Designing an antibody against a DUF1488 protein

An arginine sits near the very beginning of the DUF1488 domain-containing protein from Rhodobacterales, and our starting antibody Fv reaches for it with acidic side chains from both its heavy chain (HC) and its light chain (LC). Binding has not been measured; every structure and outcome here is a computed prediction.

Target sequence: MRVLGRDTAQDAYRVRFESDGKAIVGLVPEALVAEEIRAAGNPSHEDAYSWIGRNSAAIEKALTQMSRGAPVRRPFDRLRLVEDE

Starting antibody: VH: QVQLQQSGPRLVRPSQTLSLTCAISGDSISSSSPELSWIRQSPSRGLEWLGRTNPYSPALNDYAVSVKSRITVNPDTSRNQFTLQLNSVTPEDTALYYCARPDPEKGTGAFAYWGQGTLVTVSS VL: QSALTQPASVSGSPGQSITISCTGTSSDIGSFNAVTWYQQHPDKAPKVLLYYVSKRPSGVSSRFSGSKSGNTASLTISGLQAEDQADYHCSSDASSSTDVFGGGTKLTVL

Numbering runs sequentially along each chain, and residues without an HC or LC label belong to the target. That arginine, Arg2, forms salt bridges with HC Glu35, LC Asp93 and LC Asp99. Elsewhere, the HC loops gather around Tyr49 on a target helix. Each mutant is made from and compared with the current lead, initially the starting antibody.

Problem: What do HC Pro34Asn and LC Ser96Ala do together?

Solution: The modelled interface deteriorates. HC Pro34 rests against Tyr49, whereas LC Ser96 only grazes the target. Losing the rigid proline ring may matter, but the mutant cannot be placed reliably, and neither substitution is tested alone.

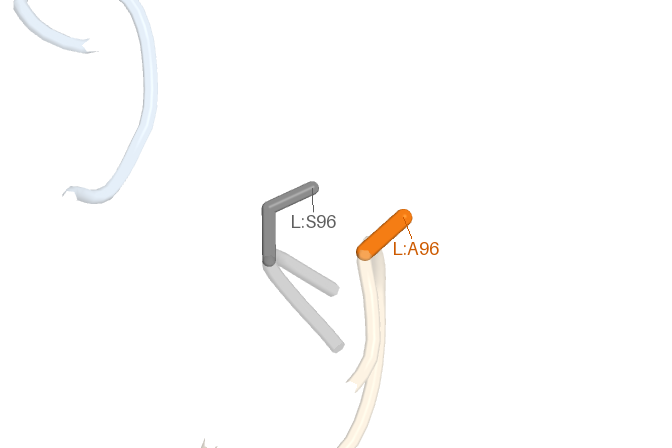
LC Ser96Ala, with the old binder overlaid on the new pose, the old side chain gray and the new orange; target residues, blue in other close-ups, are too distant to appear. Only one of the repeated predictions is pictured each time, with dashes for its possible hydrogen bonds; the discussion ignores those that don't recur across predictions.

Problem: How does LC Ser96Tyr fare?

Solution: It is inferior by the score. The serine lightly touches Met1, Arg2 and the strand from Arg16 to Glu18. A ring may be too bulky there, though the mutant's pose is too uncertain to tell.

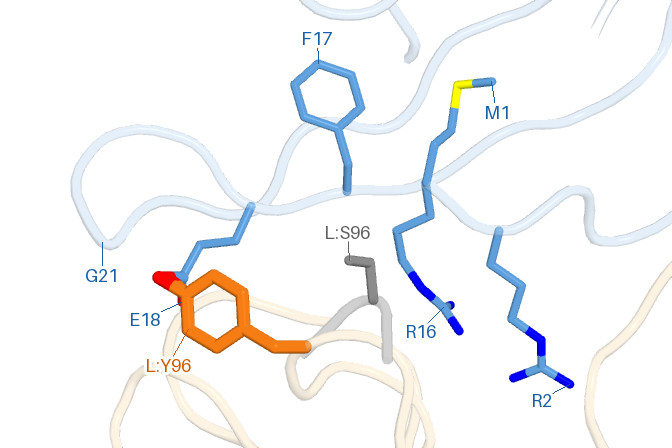
LC Ser96Tyr beside target Met1, Arg2, Arg16, Phe17 and Glu18.

Problem: What about HC Arg52Glu with LC Phe32His?

Solution: The pair is inferior by the score. HC Arg52 lies against the like-charged Arg2, and LC Phe32 covers Gly21, Lys22 and Ala23. Reversing the charge looks attractive on paper, but with no dependable pose, the contacts cannot explain the result.

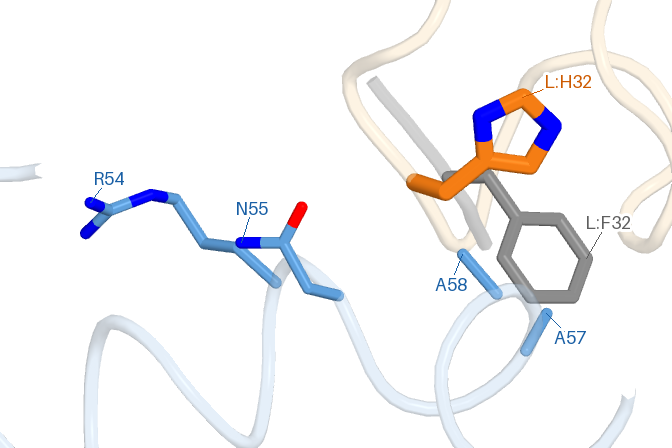
LC Phe32His near target Arg54, Asn55, Ala57 and Ala58, with the old binder overlaid on the new pose.

Problem: What follows from HC Ser33Phe and HC Asn54Asp?

Solution: The modelled interface deteriorates. HC Ser33 skims Leu4 through Arg6, and HC Asn54 leans on Tyr49. Added bulk or a partly buried charge could be responsible, but the new arrangement is unresolved.

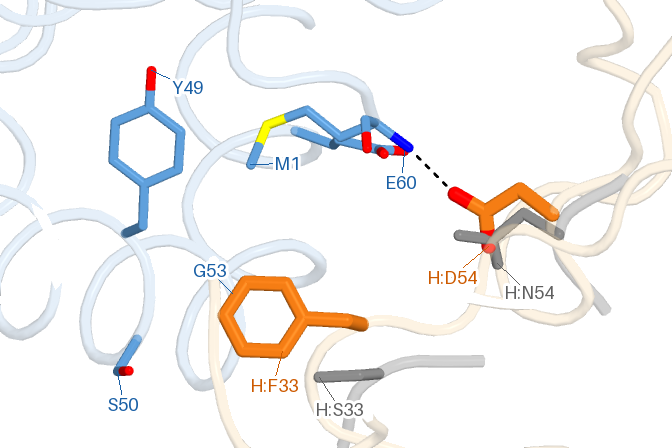
HC Ser33Phe and HC Asn54Asp near target Tyr49, Ser50 and Gly53, with the old binder overlaid on the new pose.

Problem: How does LC Asn33Asp compare?

Solution: The score is about level, so the current lead stays. A hydrogen bond to Asp84 gives way to neighbouring negative charges. The expected penalty does not appear, perhaps because Asp84 lies in a terminal loop that can adjust.

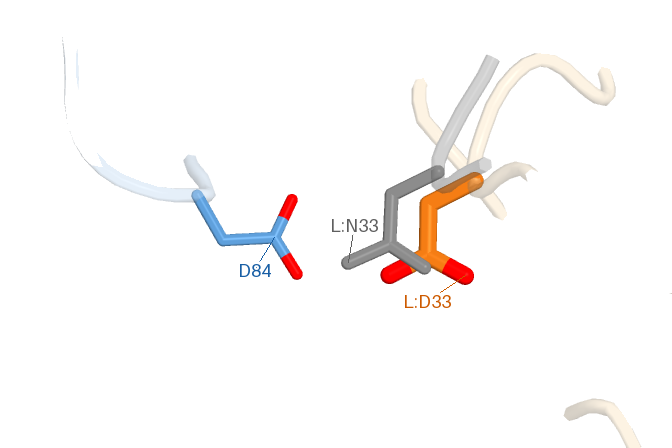
LC Asn33Asp beside target Asp84.

Problem: What happens with LC Ser31Leu and LC Phe32Tyr?

Solution: By the score, this mutant is inferior. LC Ser31 brushes Gly21, while LC Phe32 lies over Gly21 through Ala23. Larger side chains might crowd this turn, although no trustworthy pose confirms it.

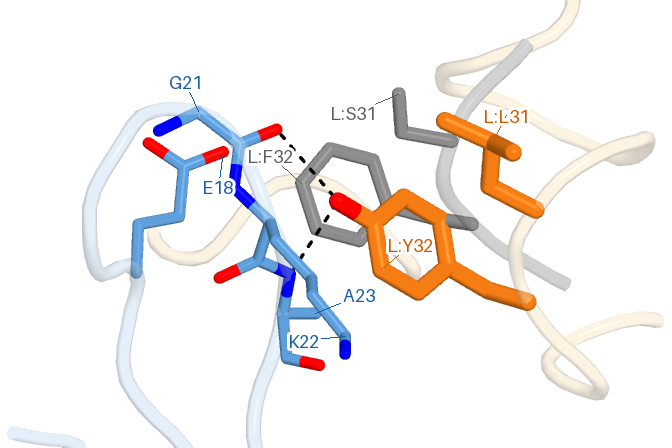
LC Ser31Leu and LC Phe32Tyr with target Glu18, Gly21, Lys22 and Ala23.

Problem: What does HC Tyr56Phe change?

Solution: The score holds roughly steady, and the substitution is not kept. The tyrosine sits against His45, Glu46 and Tyr49. Its hydroxyl may be dispensable, but the mutant's placement is uncertain.

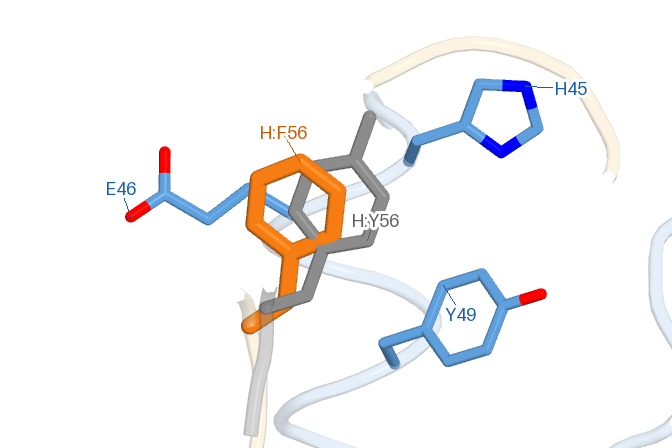
HC Tyr56Phe with target His45, Glu46 and Tyr49.

Problem: How does HC Ser32Gly fare?

Solution: The modelled interface improves greatly, and this mutant becomes the current lead. Glycine gives up the serine's packing against Arg6 and His45 but keeps its backbone hydrogen bonds to Arg6 and Tyr49. In the third HC loop, new backbone pairings join HC Glu105 to Thr8 and HC Gly107 to Arg6, although HC Arg52 and HC Leu60 lose packing. Removing the side chain plausibly lets the loops settle along this target strand.

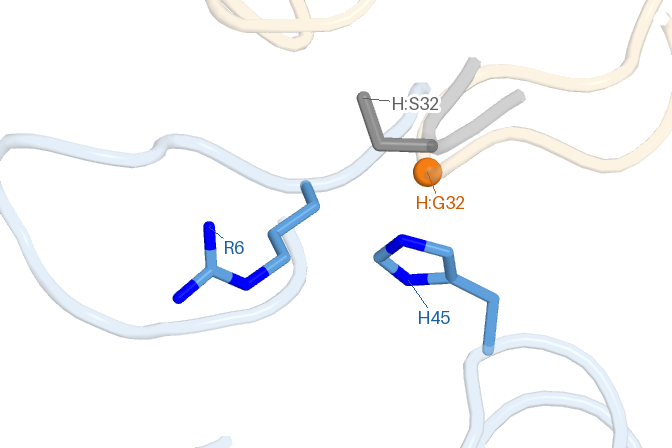
HC Ser32Gly with target Arg6 and His45.

Problem: What comes of HC Gly32Ser with HC Gly107Asn?

Solution: The mutant is far inferior by the score. The restored serine bonds to His45 and Tyr49 but loses the backbone pairing with Arg6. HC Asn107 touches Gly5 and bonds to the Arg6 backbone, but lacks the glycine's bond to Arg14. Undoing the previous substitution may explain much of the drop; the asparagine's share is unknown.

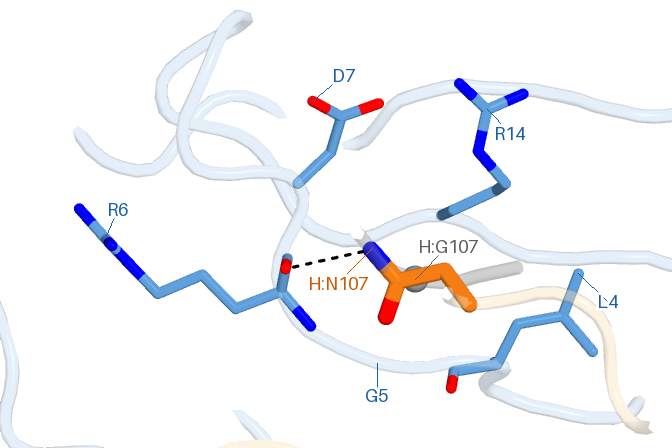
HC Gly107Asn with target Leu4 through Asp7 and Arg14.

Problem: What comes of HC Gly107Lys with LC Asp99Ile?

Solution: This pair is far superior by the score, and both substitutions enter the current lead. Where glycine offered only backbone bonds, HC Lys107 lies along Leu4, Gly5 and Arg6 and still bonds to the Arg6 backbone. Its long, flexible side chain may suit the exposed strand. LC Asp99 by now only grazes Arg2, as does the isoleucine, so that charge may be cheap to lose. Neither substitution can take sole credit.

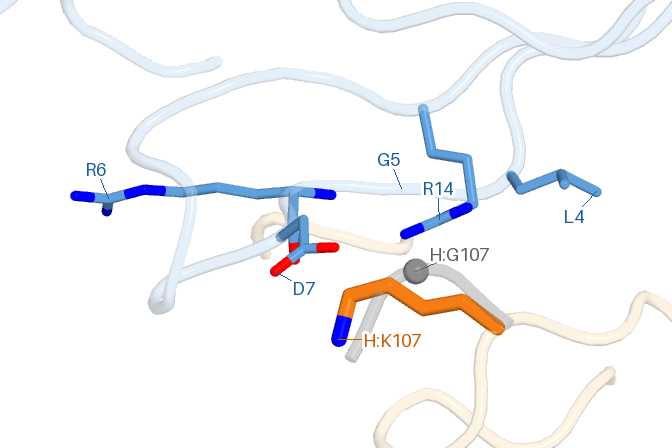
HC Gly107Lys with target Leu4 through Asp7 and Arg14.

Problem: What is the effect of HC Ser31Gly?

Solution: The modelled interface is essentially unchanged, and the current lead stands. Serine hardly reaches His45, and glycine only skims His45 and Tyr49, suggesting a peripheral position.

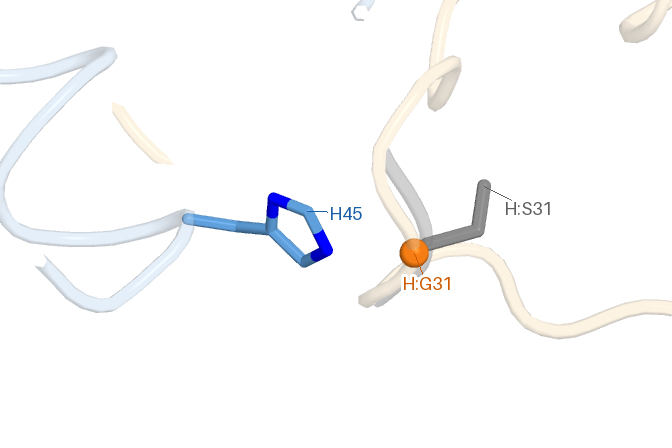
HC Ser31Gly beside target His45.

Problem: How does LC Ser97Asn compare?

Solution: It is inferior by the score. Both side chains rest on Met1 and bond to its backbone, so local contacts offer no explanation. Farther away, HC Gly32 loses its bonds to Arg6 and Tyr49, which suggests a shift of the whole antibody.

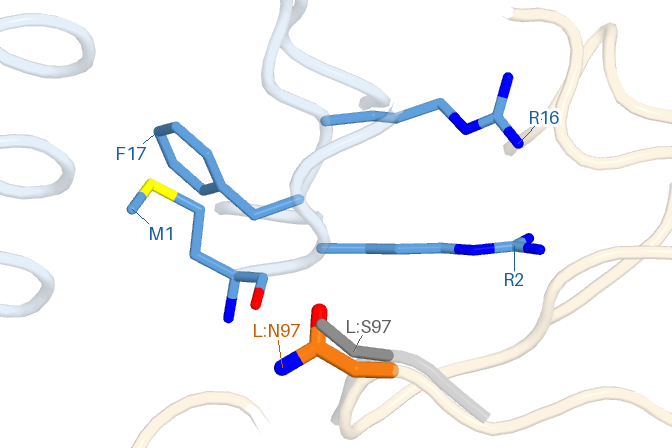
LC Ser97Asn with target Met1, Arg2, Arg16 and Phe17.

Problem: What does HC Tyr56Phe do in the current lead?

Solution: The score again stays about level, and tyrosine is retained. Phenylalanine preserves the packing against His45, Glu46 and Tyr49, implying that the ring does the work. Elsewhere, LC Tyr52 gains a hydrogen bond to Asp84 while LC Lys55 loses its salt bridge with Glu85.

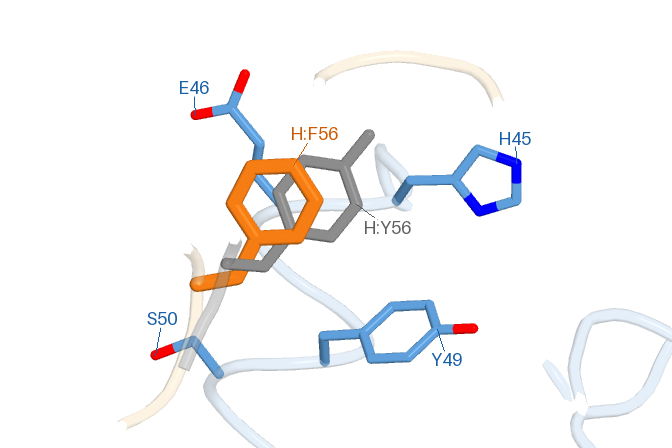
HC Tyr56Phe with target His45, Glu46, Tyr49 and Ser50.

Problem: What about HC Lys107His with LC Asn33His?

Solution: The modelled interface deteriorates sharply. HC His107 keeps Leu4 and Gly5 but exchanges Arg6 for Asp7 and Arg14. LC His33 loses the asparagine's hydrogen bonds to Asp84 and merely brushes Arg16 and Glu18. Either loss could contribute.

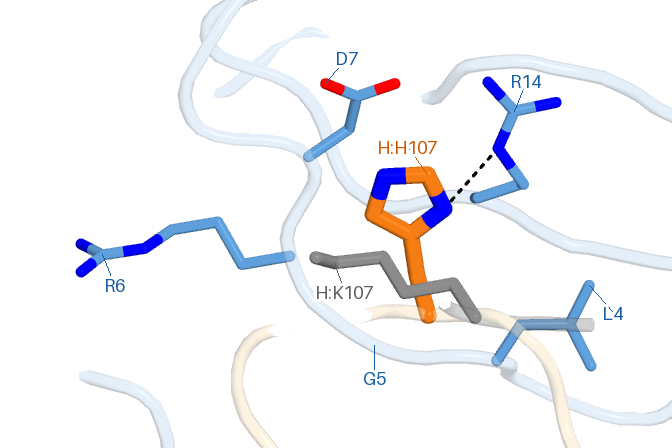
HC Lys107His with target Leu4 through Asp7 and Arg14.

Problem: How do HC Ser33Met and LC Ser31Tyr fare?

Solution: Together they are inferior by the score. Methionine turns a glancing contact with Leu4 into packing. Tyrosine lies against Glu18 and Gly21 but forfeits the serine's bonds to the backbones of Gly21 and Ala23. HC Gly32 and HC Lys107 also lose their bonds to Arg6, and the added packing apparently does not compensate.

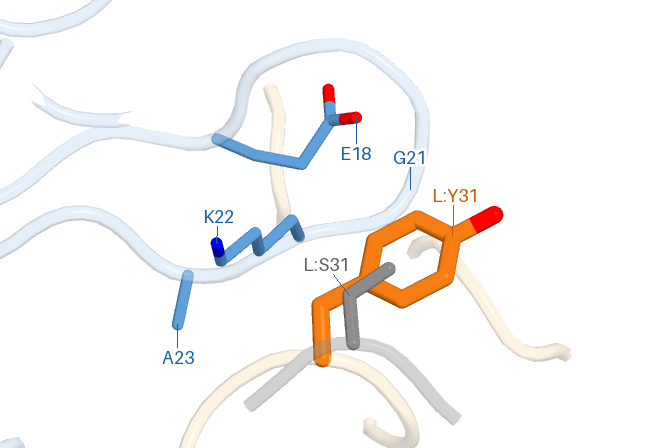
LC Ser31Tyr with target Glu18, Gly21, Lys22 and Ala23.

Problem: What happens with HC Lys107Arg and HC Gly109Leu?

Solution: The modelled interface deteriorates. Arginine gives up the lysine's hold on Leu4 through Arg6 for a salt bridge with Asp7, landing beside the like-charged Arg14. Leucine contacts Leu4 and Arg16 but loses the glycine's backbone bond to Arg2. Repulsion or lost hydrogen bonds may outweigh the gains.

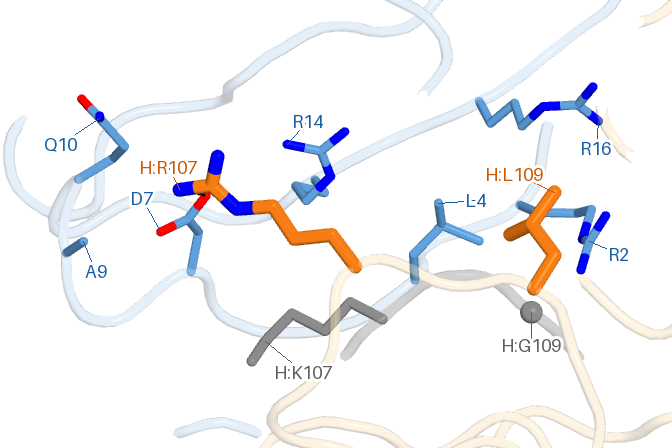
HC Lys107Arg and HC Gly109Leu with target Arg2, Leu4, Asp7, Arg14 and Arg16.

The best design carries HC Ser32Gly, HC Gly107Lys and LC Asp99Ile. It is far superior to the start by the score, and its interface is predicted with confidence.

Final antibody: VH: QVQLQQSGPRLVRPSQTLSLTCAISGDSISSGSPELSWIRQSPSRGLEWLGRTNPYSPALNDYAVSVKSRITVNPDTSRNQFTLQLNSVTPEDTALYYCARPDPEKKTGAFAYWGQGTLVTVSS VL: QSALTQPASVSGSPGQSITISCTGTSSDIGSFNAVTWYQQHPDKAPKVLLYYVSKRPSGVSSRFSGSKSGNTASLTISGLQAEDQADYHCSSDASSSTIVFGGGTKLTVL

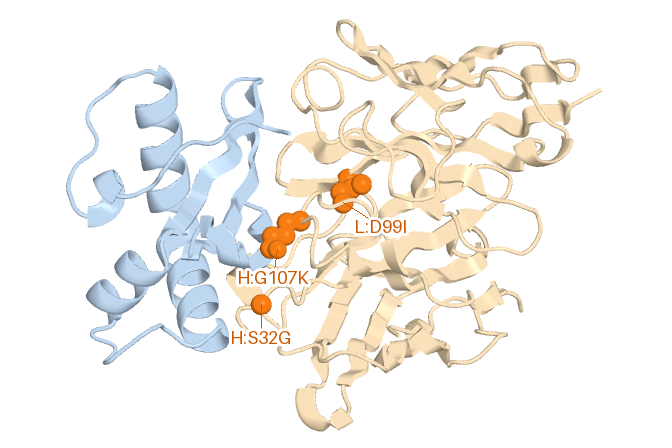
The final complex, with the target pale blue, the antibody pale orange and side chains that differ from the start as orange spheres.

The predictions favor a binder that fits closely along the target strand from Arg2 to Arg6 and hydrogen bonds to its backbone. Glycine at HC position 32 has the clearest support. Lysine is the preferred residue at HC position 107, though it arrives alongside LC Ile99, and its alternatives are also tested only in pairs.

Around that strand, the favored design places an aromatic ring, tyrosine or phenylalanine, at HC position 56, joining HC Pro34, HC Asn54 and HC Leu60 against Tyr49. Acidic HC Glu35 and LC Asp93 meet Arg2, with the latter also reaching Arg16. LC Phe32 covers Arg16 through Glu18, while small residues supply hydrogen bonds at HC Gly109, LC Ser31 and LC Ser97. The predictions argue against enlarging those small residues, and against accepting extra packing or a new salt bridge at the cost of hydrogen bonds to the Arg6 backbone.